User: How does this starting nanobody sit on its target, a Streptomycetaceae helicase or possibly one domain of it?

Target: MRADRWTLTLAAAASREREGHLTVPRKHVEVVEHGGEAHEVKLGVARANARQRRATLAPERLDALTALGMRW

Starting design: EVQLVESGGGTVQPGGSLRLSCEVSGTISGIIAMGWDRQAPGKQRELVATIISDIPTVYADSVKGRFAISRDKDKNTVYLEMNNLKPEDTAVYYCDVFRPSPSKGYYVTSWGQGTQVTVSS

The two are predicted to dock like this:
């Protein structure tokens, strides 16, 4: 049921592993395969939205994004 | 390509415990996440627990406090300790890894054949 949350987290991890950081352009799309399907994750938009809505994020999601290199 | 071999499944009574193991071999360079999914009859496959590099271990809300994922740093082996098992934990449990796919040019999950866990009174 939480495929979107985990798909986003996996996309962030893939981008960080490849680039060494999570500072991506707003238009950045990261493709990952999860659950046997390819997902075009709009990681740049998701990053911007997460920063805008920081106070409403679950603590675990905030910690995960911070560890992956999110700058708040 | 990677090979995943799950073991440790079985049938237990409610309140019981099981330990699942997954041995990962083959081209293991570049794996950035290892974990477990499960699929119960008639339900969608769902995340159970995942170890992702450099972040706290991630658990599904339904298993927090009862399941513990761990890995052997000397081998690419991941474990799932399942305690206080409930009938709703009945499912096929899949070990998975998240890795680059040179042929596709993006990261993919790969998983094994699964191991059955049945919790029945």
């Amino acid at each position: 049921m939480r495929a979107d949350r985990w798909t986003l987290t996996l996309a962030a991890a893939a981008s960080r592993e490849r680039e060494g950081h999570l500072t991506v352009p707003r238009k950045h799309v990261e493709v990952v395969e999860h659950g046997g399907e390819a997902h075009e994750v709009k990681l740049g938009v998701a990053r911007a939205n997460a920063r805008q809505r920081r106070a409403t994020l679950a603590p675990e999601r905030l910690d995960a994004l911070t560890a992956l290199g999110m700058r708040w | 390509e990677v090979q995943l071999v799950e073991s440790g499944g079985g049938t237990v009574q409610p309140g019981g415990s099981l330990r699942l193991s997954c041995e990962v071999s083959g081209t293991i360079s570049g794996i950035i996440a290892m974990g477990w999914d499960r699929q119960a009859p008639g339900k969608q496959r769902e995340l159970v627990a995942t170890i992702i590099s450099d972040i706290p271990t991630v658990y599904a809300d339904s298993v927090k406090g009862r399941f513990a994922i761990s890995r052997d740093k000397d081998k690419n082996t991941v474990y799932l300790e399942m305690n206080n098992l409930k009938p709703e934990d009945t499912a096929v449990y899949y070990c998975d890894v998240f890795r680059p796919s040179p042929s596709k040019g993006y990261y993919v999950t790969s998983w094994g054949q699964g191991t059955q866990v049945t919790v029945s009174s």

Model: CDR3 runs along the target's V31–H34 strand, making backbone hydrogen bonds with E33. Binder I32 and F98 cover the helix around target A14, binder L47 and V58 meet target W6, and binder I55 reaches the helix bearing A64. Numbering is sequential along each chain. Every structure and binding outcome here is computed rather than measured.

User: What happens with the binder substitutions S to L at position 53, F to M at 98 and Y to R at 106?

Model: Predicted binding is weaker. S53 has no stable partner, but F98 touches target L10, A14 and V32, and Y106 lines the strand. Losing both rings may cost hydrophobic contact, though the new pose is uncertain.

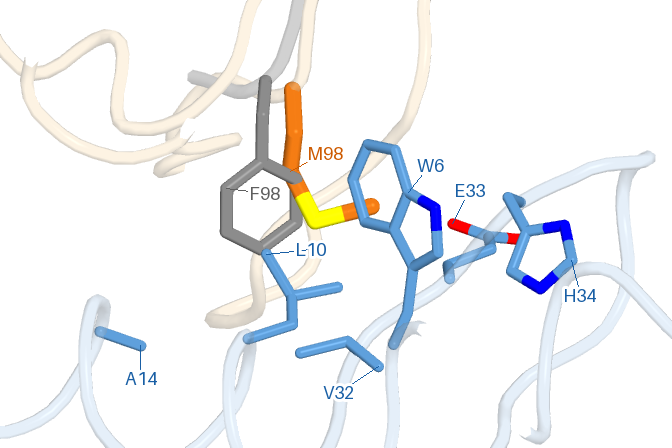
F to M at position 98 near target L10, A14 and V32, with the old side chain gray, the new orange and the target blue. Dashes in these pictures mark polar contacts in a single prediction; the text follows the consensus of the predictions, so the two can differ.

User: And Y to M at position 107?

Model: This design is predicted to bind worse. In CDR3, Y107 leans on target A14 and pairs its backbone with E33. Flexible methionine may support that pairing less well, but its placement is unreliable.

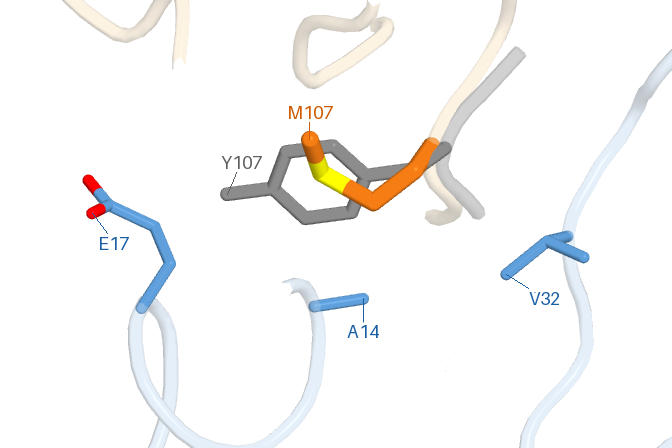
Y to M at position 107, beside target A14, E17 and V32.

User: Y to F at position 59, Y to I at 106 and Y to W at 107?

Model: The predicted effect is negative. Y59 in CDR2 only grazes target R5 and W6, so the two strand-binding positions seem likelier causes. No dependable pose settles it.

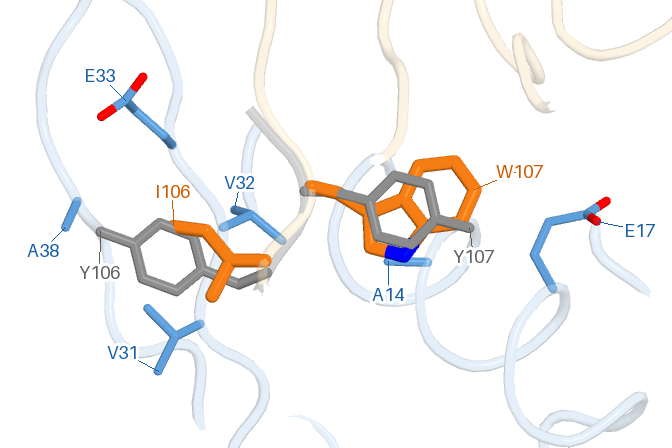
Y to I at position 106 and Y to W at 107, near target A14 and V31–E33.

User: I to M at position 55 with Y to F at 106?

Model: Predicted binding is about the same, so the starting design remains the current lead. M55 keeps target A64 and L68 and trades A67 for T9, while binder K64 loses its salt bridge to target E60. F106 retains the strand contacts, suggesting the tyrosine hydroxyl is dispensable.

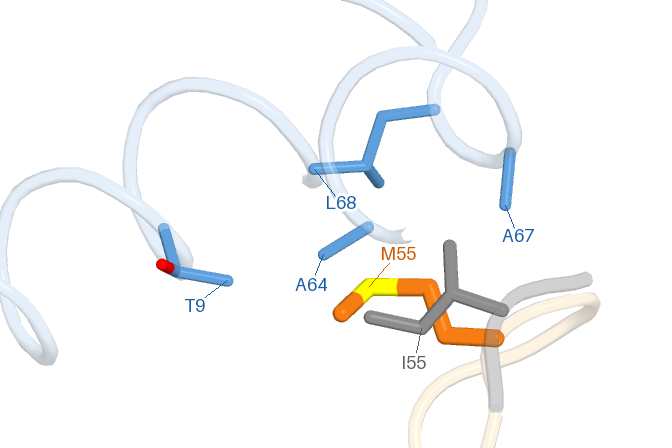
I to M at position 55, among target T9, A64, A67 and L68.

User: V to W at position 58 and V to R at 108?

Model: This is a poorer predicted binder. The valines touch target W6 and E33, respectively. Both replacements are much larger and might crowd those spots, but the model cannot place them with confidence.

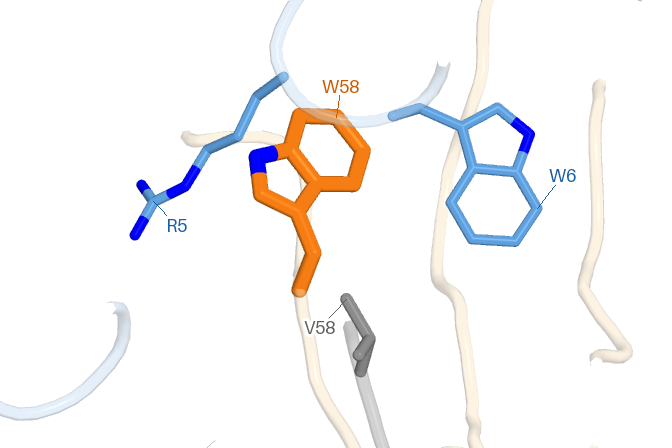
V to W at position 58, beside target R5 and W6.

User: What about Y to R at position 106 alone?

Model: It is expected to reduce affinity. Y106 lies across target V31, V32 and E33. Arginine could in principle pair with the glutamate, yet no clear pose emerges; a ring probably suits the valines better than a charge does.

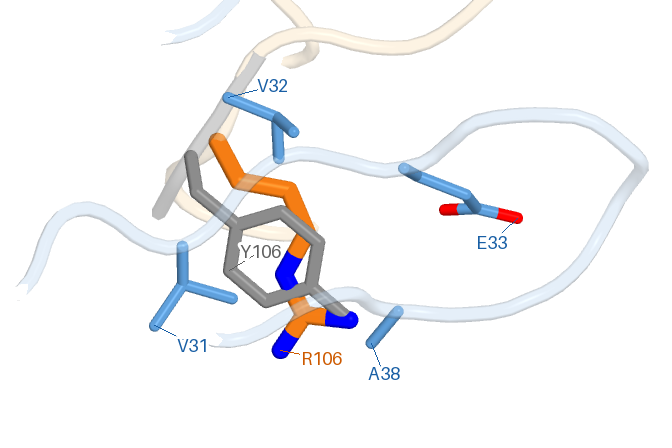
Y to R at position 106, with target V31–E33 and A38.

User: I to P at position 52 and Y to T at 106?

Model: Predicted binding is weaker, with an unresolved pose. I52 only brushes target T9, L10 and A13, but proline may distort CDR2. Threonine also offers the target strand less surface than tyrosine, so either could be responsible.

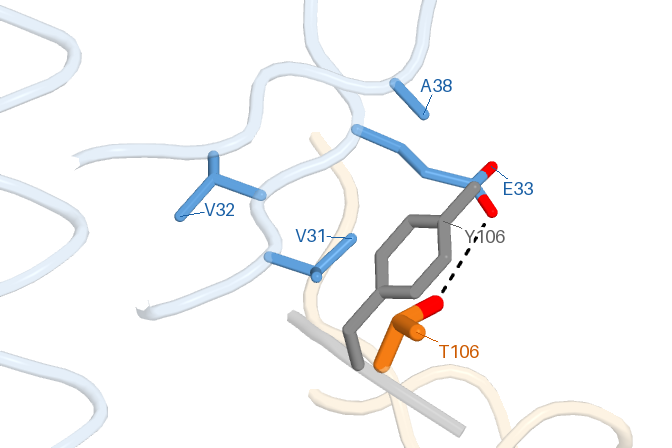
Y to T at position 106, facing target V31–E33.

User: D to W at position 54 with Y to F at 106?

Model: The predicted effect is neutral, and neither is kept. Position 54 exchanges a salt bridge with target R16 for packing against A13, R16 and E17, while F106 holds the strand. Binder T50 and I52 gain target W6, but binder K64 loses its bridge. These changes may cancel.

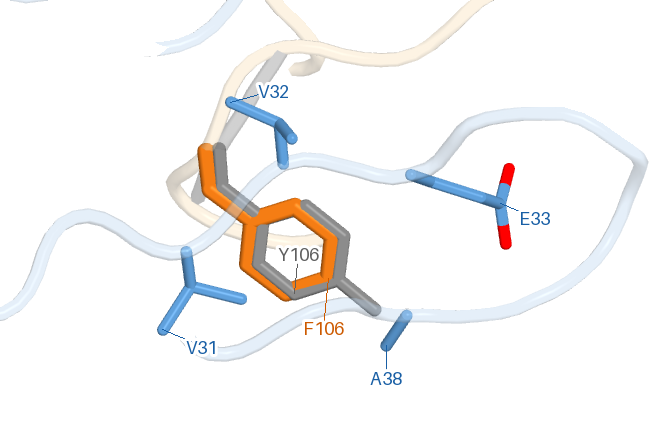
Y to F at position 106, alongside target V31–E33.

User: I to W at position 32, D to V at 54 and Y to V at 106?

Model: This design is predicted to bind far worse. I32 in CDR1 nestles against target A13, A14 and E17, where tryptophan may not fit. The charge facing target R16 and the ring on the strand also go. Without a trustworthy pose, the cause stays open.

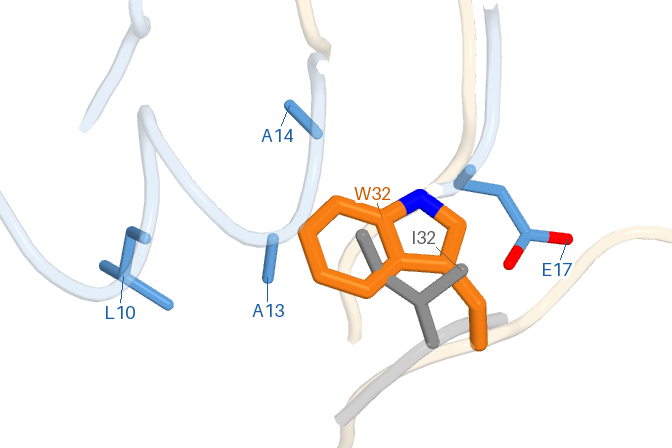
I to W at position 32, near target L10, A13, A14 and E17.

User: Y to L at position 106 and V to N at 108?

Model: It is a poorer predicted binder. Both original residues touch target E33, and the new contacts are uncertain. Losing a ring and adding a polar amide may each loosen packing along the strand.

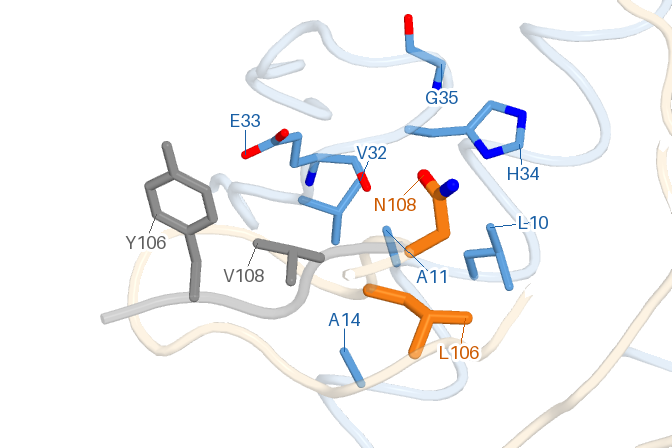
Y to L at position 106 and V to N at 108, overlaid on the earlier pose near target V32–H34.

User: I to F at position 52?

Model: Predicted binding is stronger, making this the current lead. Where isoleucine merely skims the helix, phenylalanine settles against target T9 and L10, apparently filling spare room. Binder T50 gains packing and a hydrogen bond with target W6, although binder I55 loses A64.

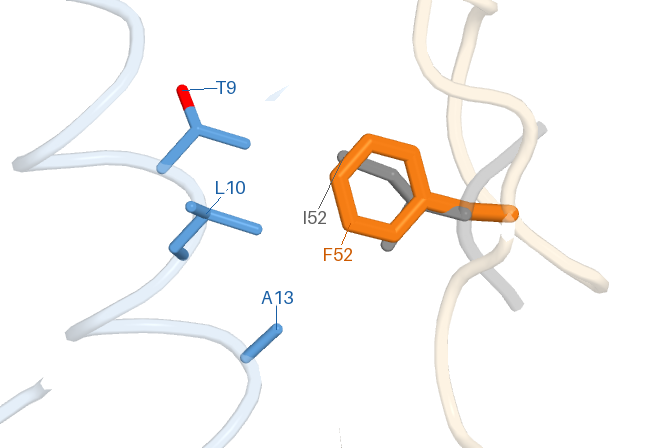
I to F at position 52, beside target T9, L10 and A13.

User: On that design, P to V at position 56 and V to Y at 58?

Model: The pair is expected to enhance affinity and joins the current lead. V56 keeps proline's contact with target A64 and adds L68, while Y58 stays on W6. Binder I32 and F52 extend their helix contacts, perhaps outweighing the loss of the salt bridge to target R16 and of binder F98's contacts with A14 and V32. Neither substitution can be credited alone.

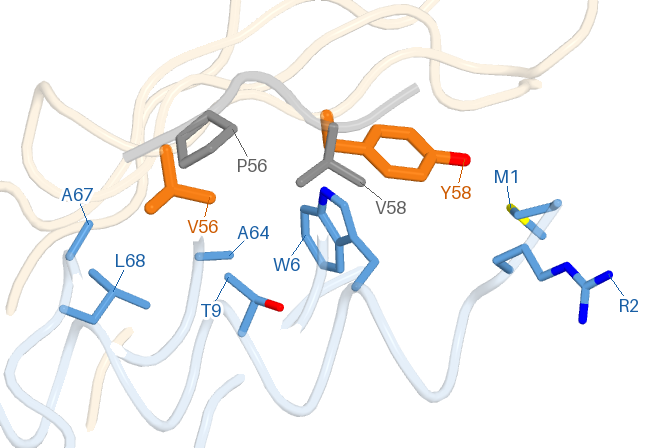
P to V at position 56 and V to Y at 58, with target W6, A64 and L68.

User: S to G at position 53 and Y to W at 107?

Model: Predicted binding is far weaker than the current lead's. Glycine drops serine's faint contacts with target A13, R16 and L68, while W107 keeps tyrosine's contacts and adds target E17 and a backbone bond to V31. These contacts do not explain so large a decline.

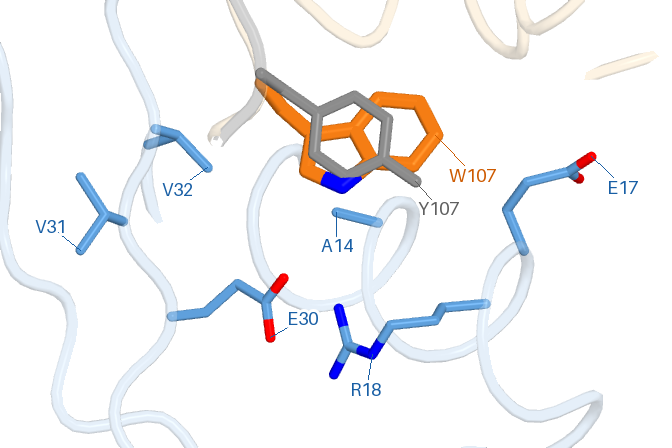
Y to W at position 107, near target A14, E17 and V31.

User: M to I at position 34, P to Y at 100 and Y to V at 107?

Model: This design is predicted to bind better and becomes the current lead. Binder position 34 has no lasting target contact either way. Y100 reaches target E17 and R18, where proline has no steady partner. V107 leaves target A14 for V32 and pairs with the V31 backbone as well as E33. Valine's preference for strands and tyrosine's added surface may both help, even though binder K104 loses its salt bridge to E33.

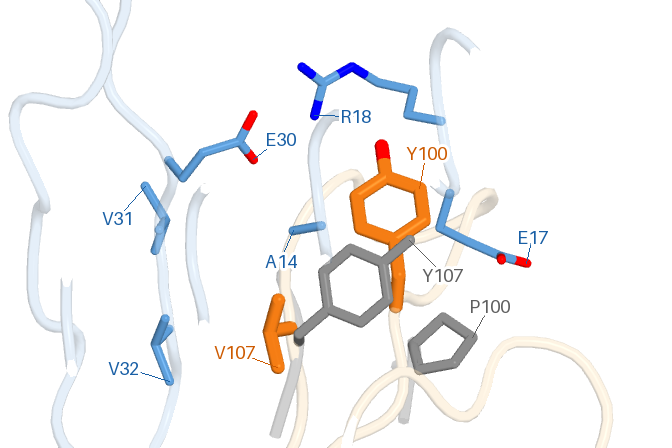
P to Y at position 100 and Y to V at 107, with target E17, R18, V31 and V32.

User: V to W at position 56?

Model: The predicted effect is strongly negative. Tryptophan abandons target A64 and L68 for R5, W6, T9 and E60, hydrogen-bonding to the last. Binder T109 also exchanges its backbone pairing with target E33 for a different hydrogen bond. The ring seems too large for valine's niche and may shift the interface.

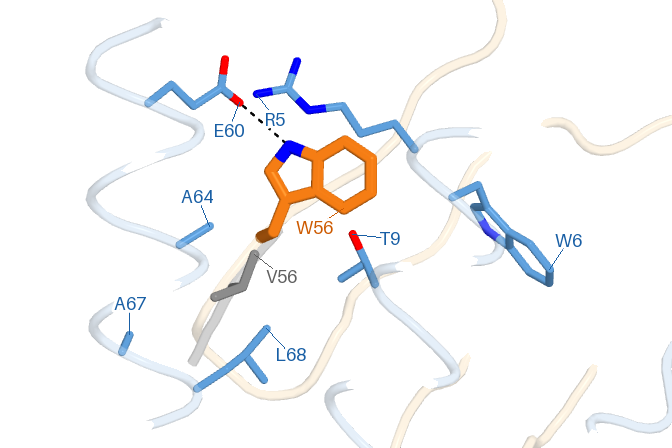
V to W at position 56, among target W6, E60, A64 and L68.

User: T to S at both positions 50 and 109?

Model: Predicted binding is essentially unchanged, so the current lead stays. S50 keeps the hydrogen bond to target W6 but loses the packing. S109 keeps its bonds to target E33 and hydrogen-bonds to H34 instead of resting against it. The hydroxyls seem to matter more than the methyl groups.

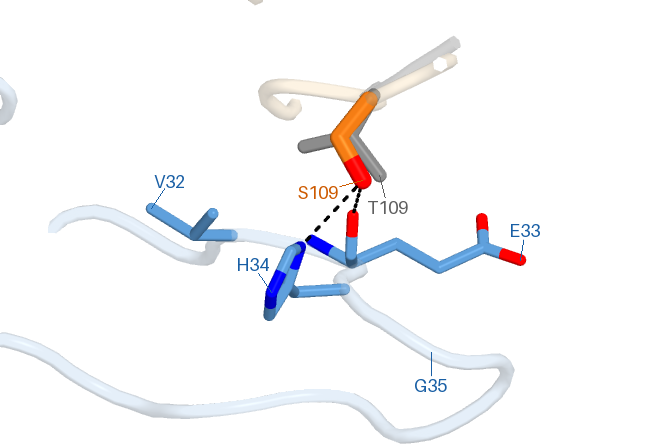
T to S at position 109, beside target E33 and H34.

User: Which design is best overall?

Model: The one carrying I34, F52, V56, Y58, Y100 and V107, which is predicted to bind far better than the start and has a confidently modelled interface.

Final design: EVQLVESGGGTVQPGGSLRLSCEVSGTISGIIAIGWDRQAPGKQRELVATIFSDIVTYYADSVKGRFAISRDKDKNTVYLEMNNLKPEDTAVYYCDVFRYSPSKGYVVTSWGQGTQVTVSS

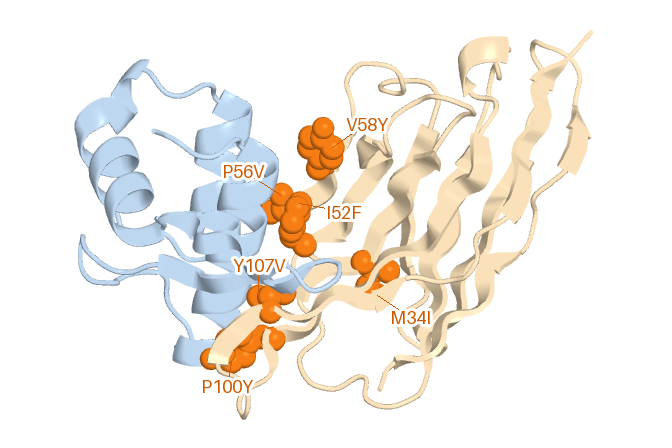
The final complex, with the target pale blue, the binder pale orange and side chains that differ from the start as orange spheres.

User: What does this target want from a binder?

Model: The predictions favor hydrophobic cover for the target's W6–A14 helix, supplied by binder I32 and rings at 52, 58 and 98, plus a hydroxyl at 50 for target W6. Compact valine at binder 56 suits target A64 and L68. Along the target strand, they favor backbone pairing through binder 107 and 109, with tyrosine or phenylalanine at 106. Binder V107 and Y100, which covers target E17 and R18, are supported only as part of a combined change.

The salt bridges to target R16 and E33 appear expendable when packing grows. The clearest binder residues to avoid are tryptophan at 56, arginine at 106 and methionine at 107, each of which weakens predicted binding on its own.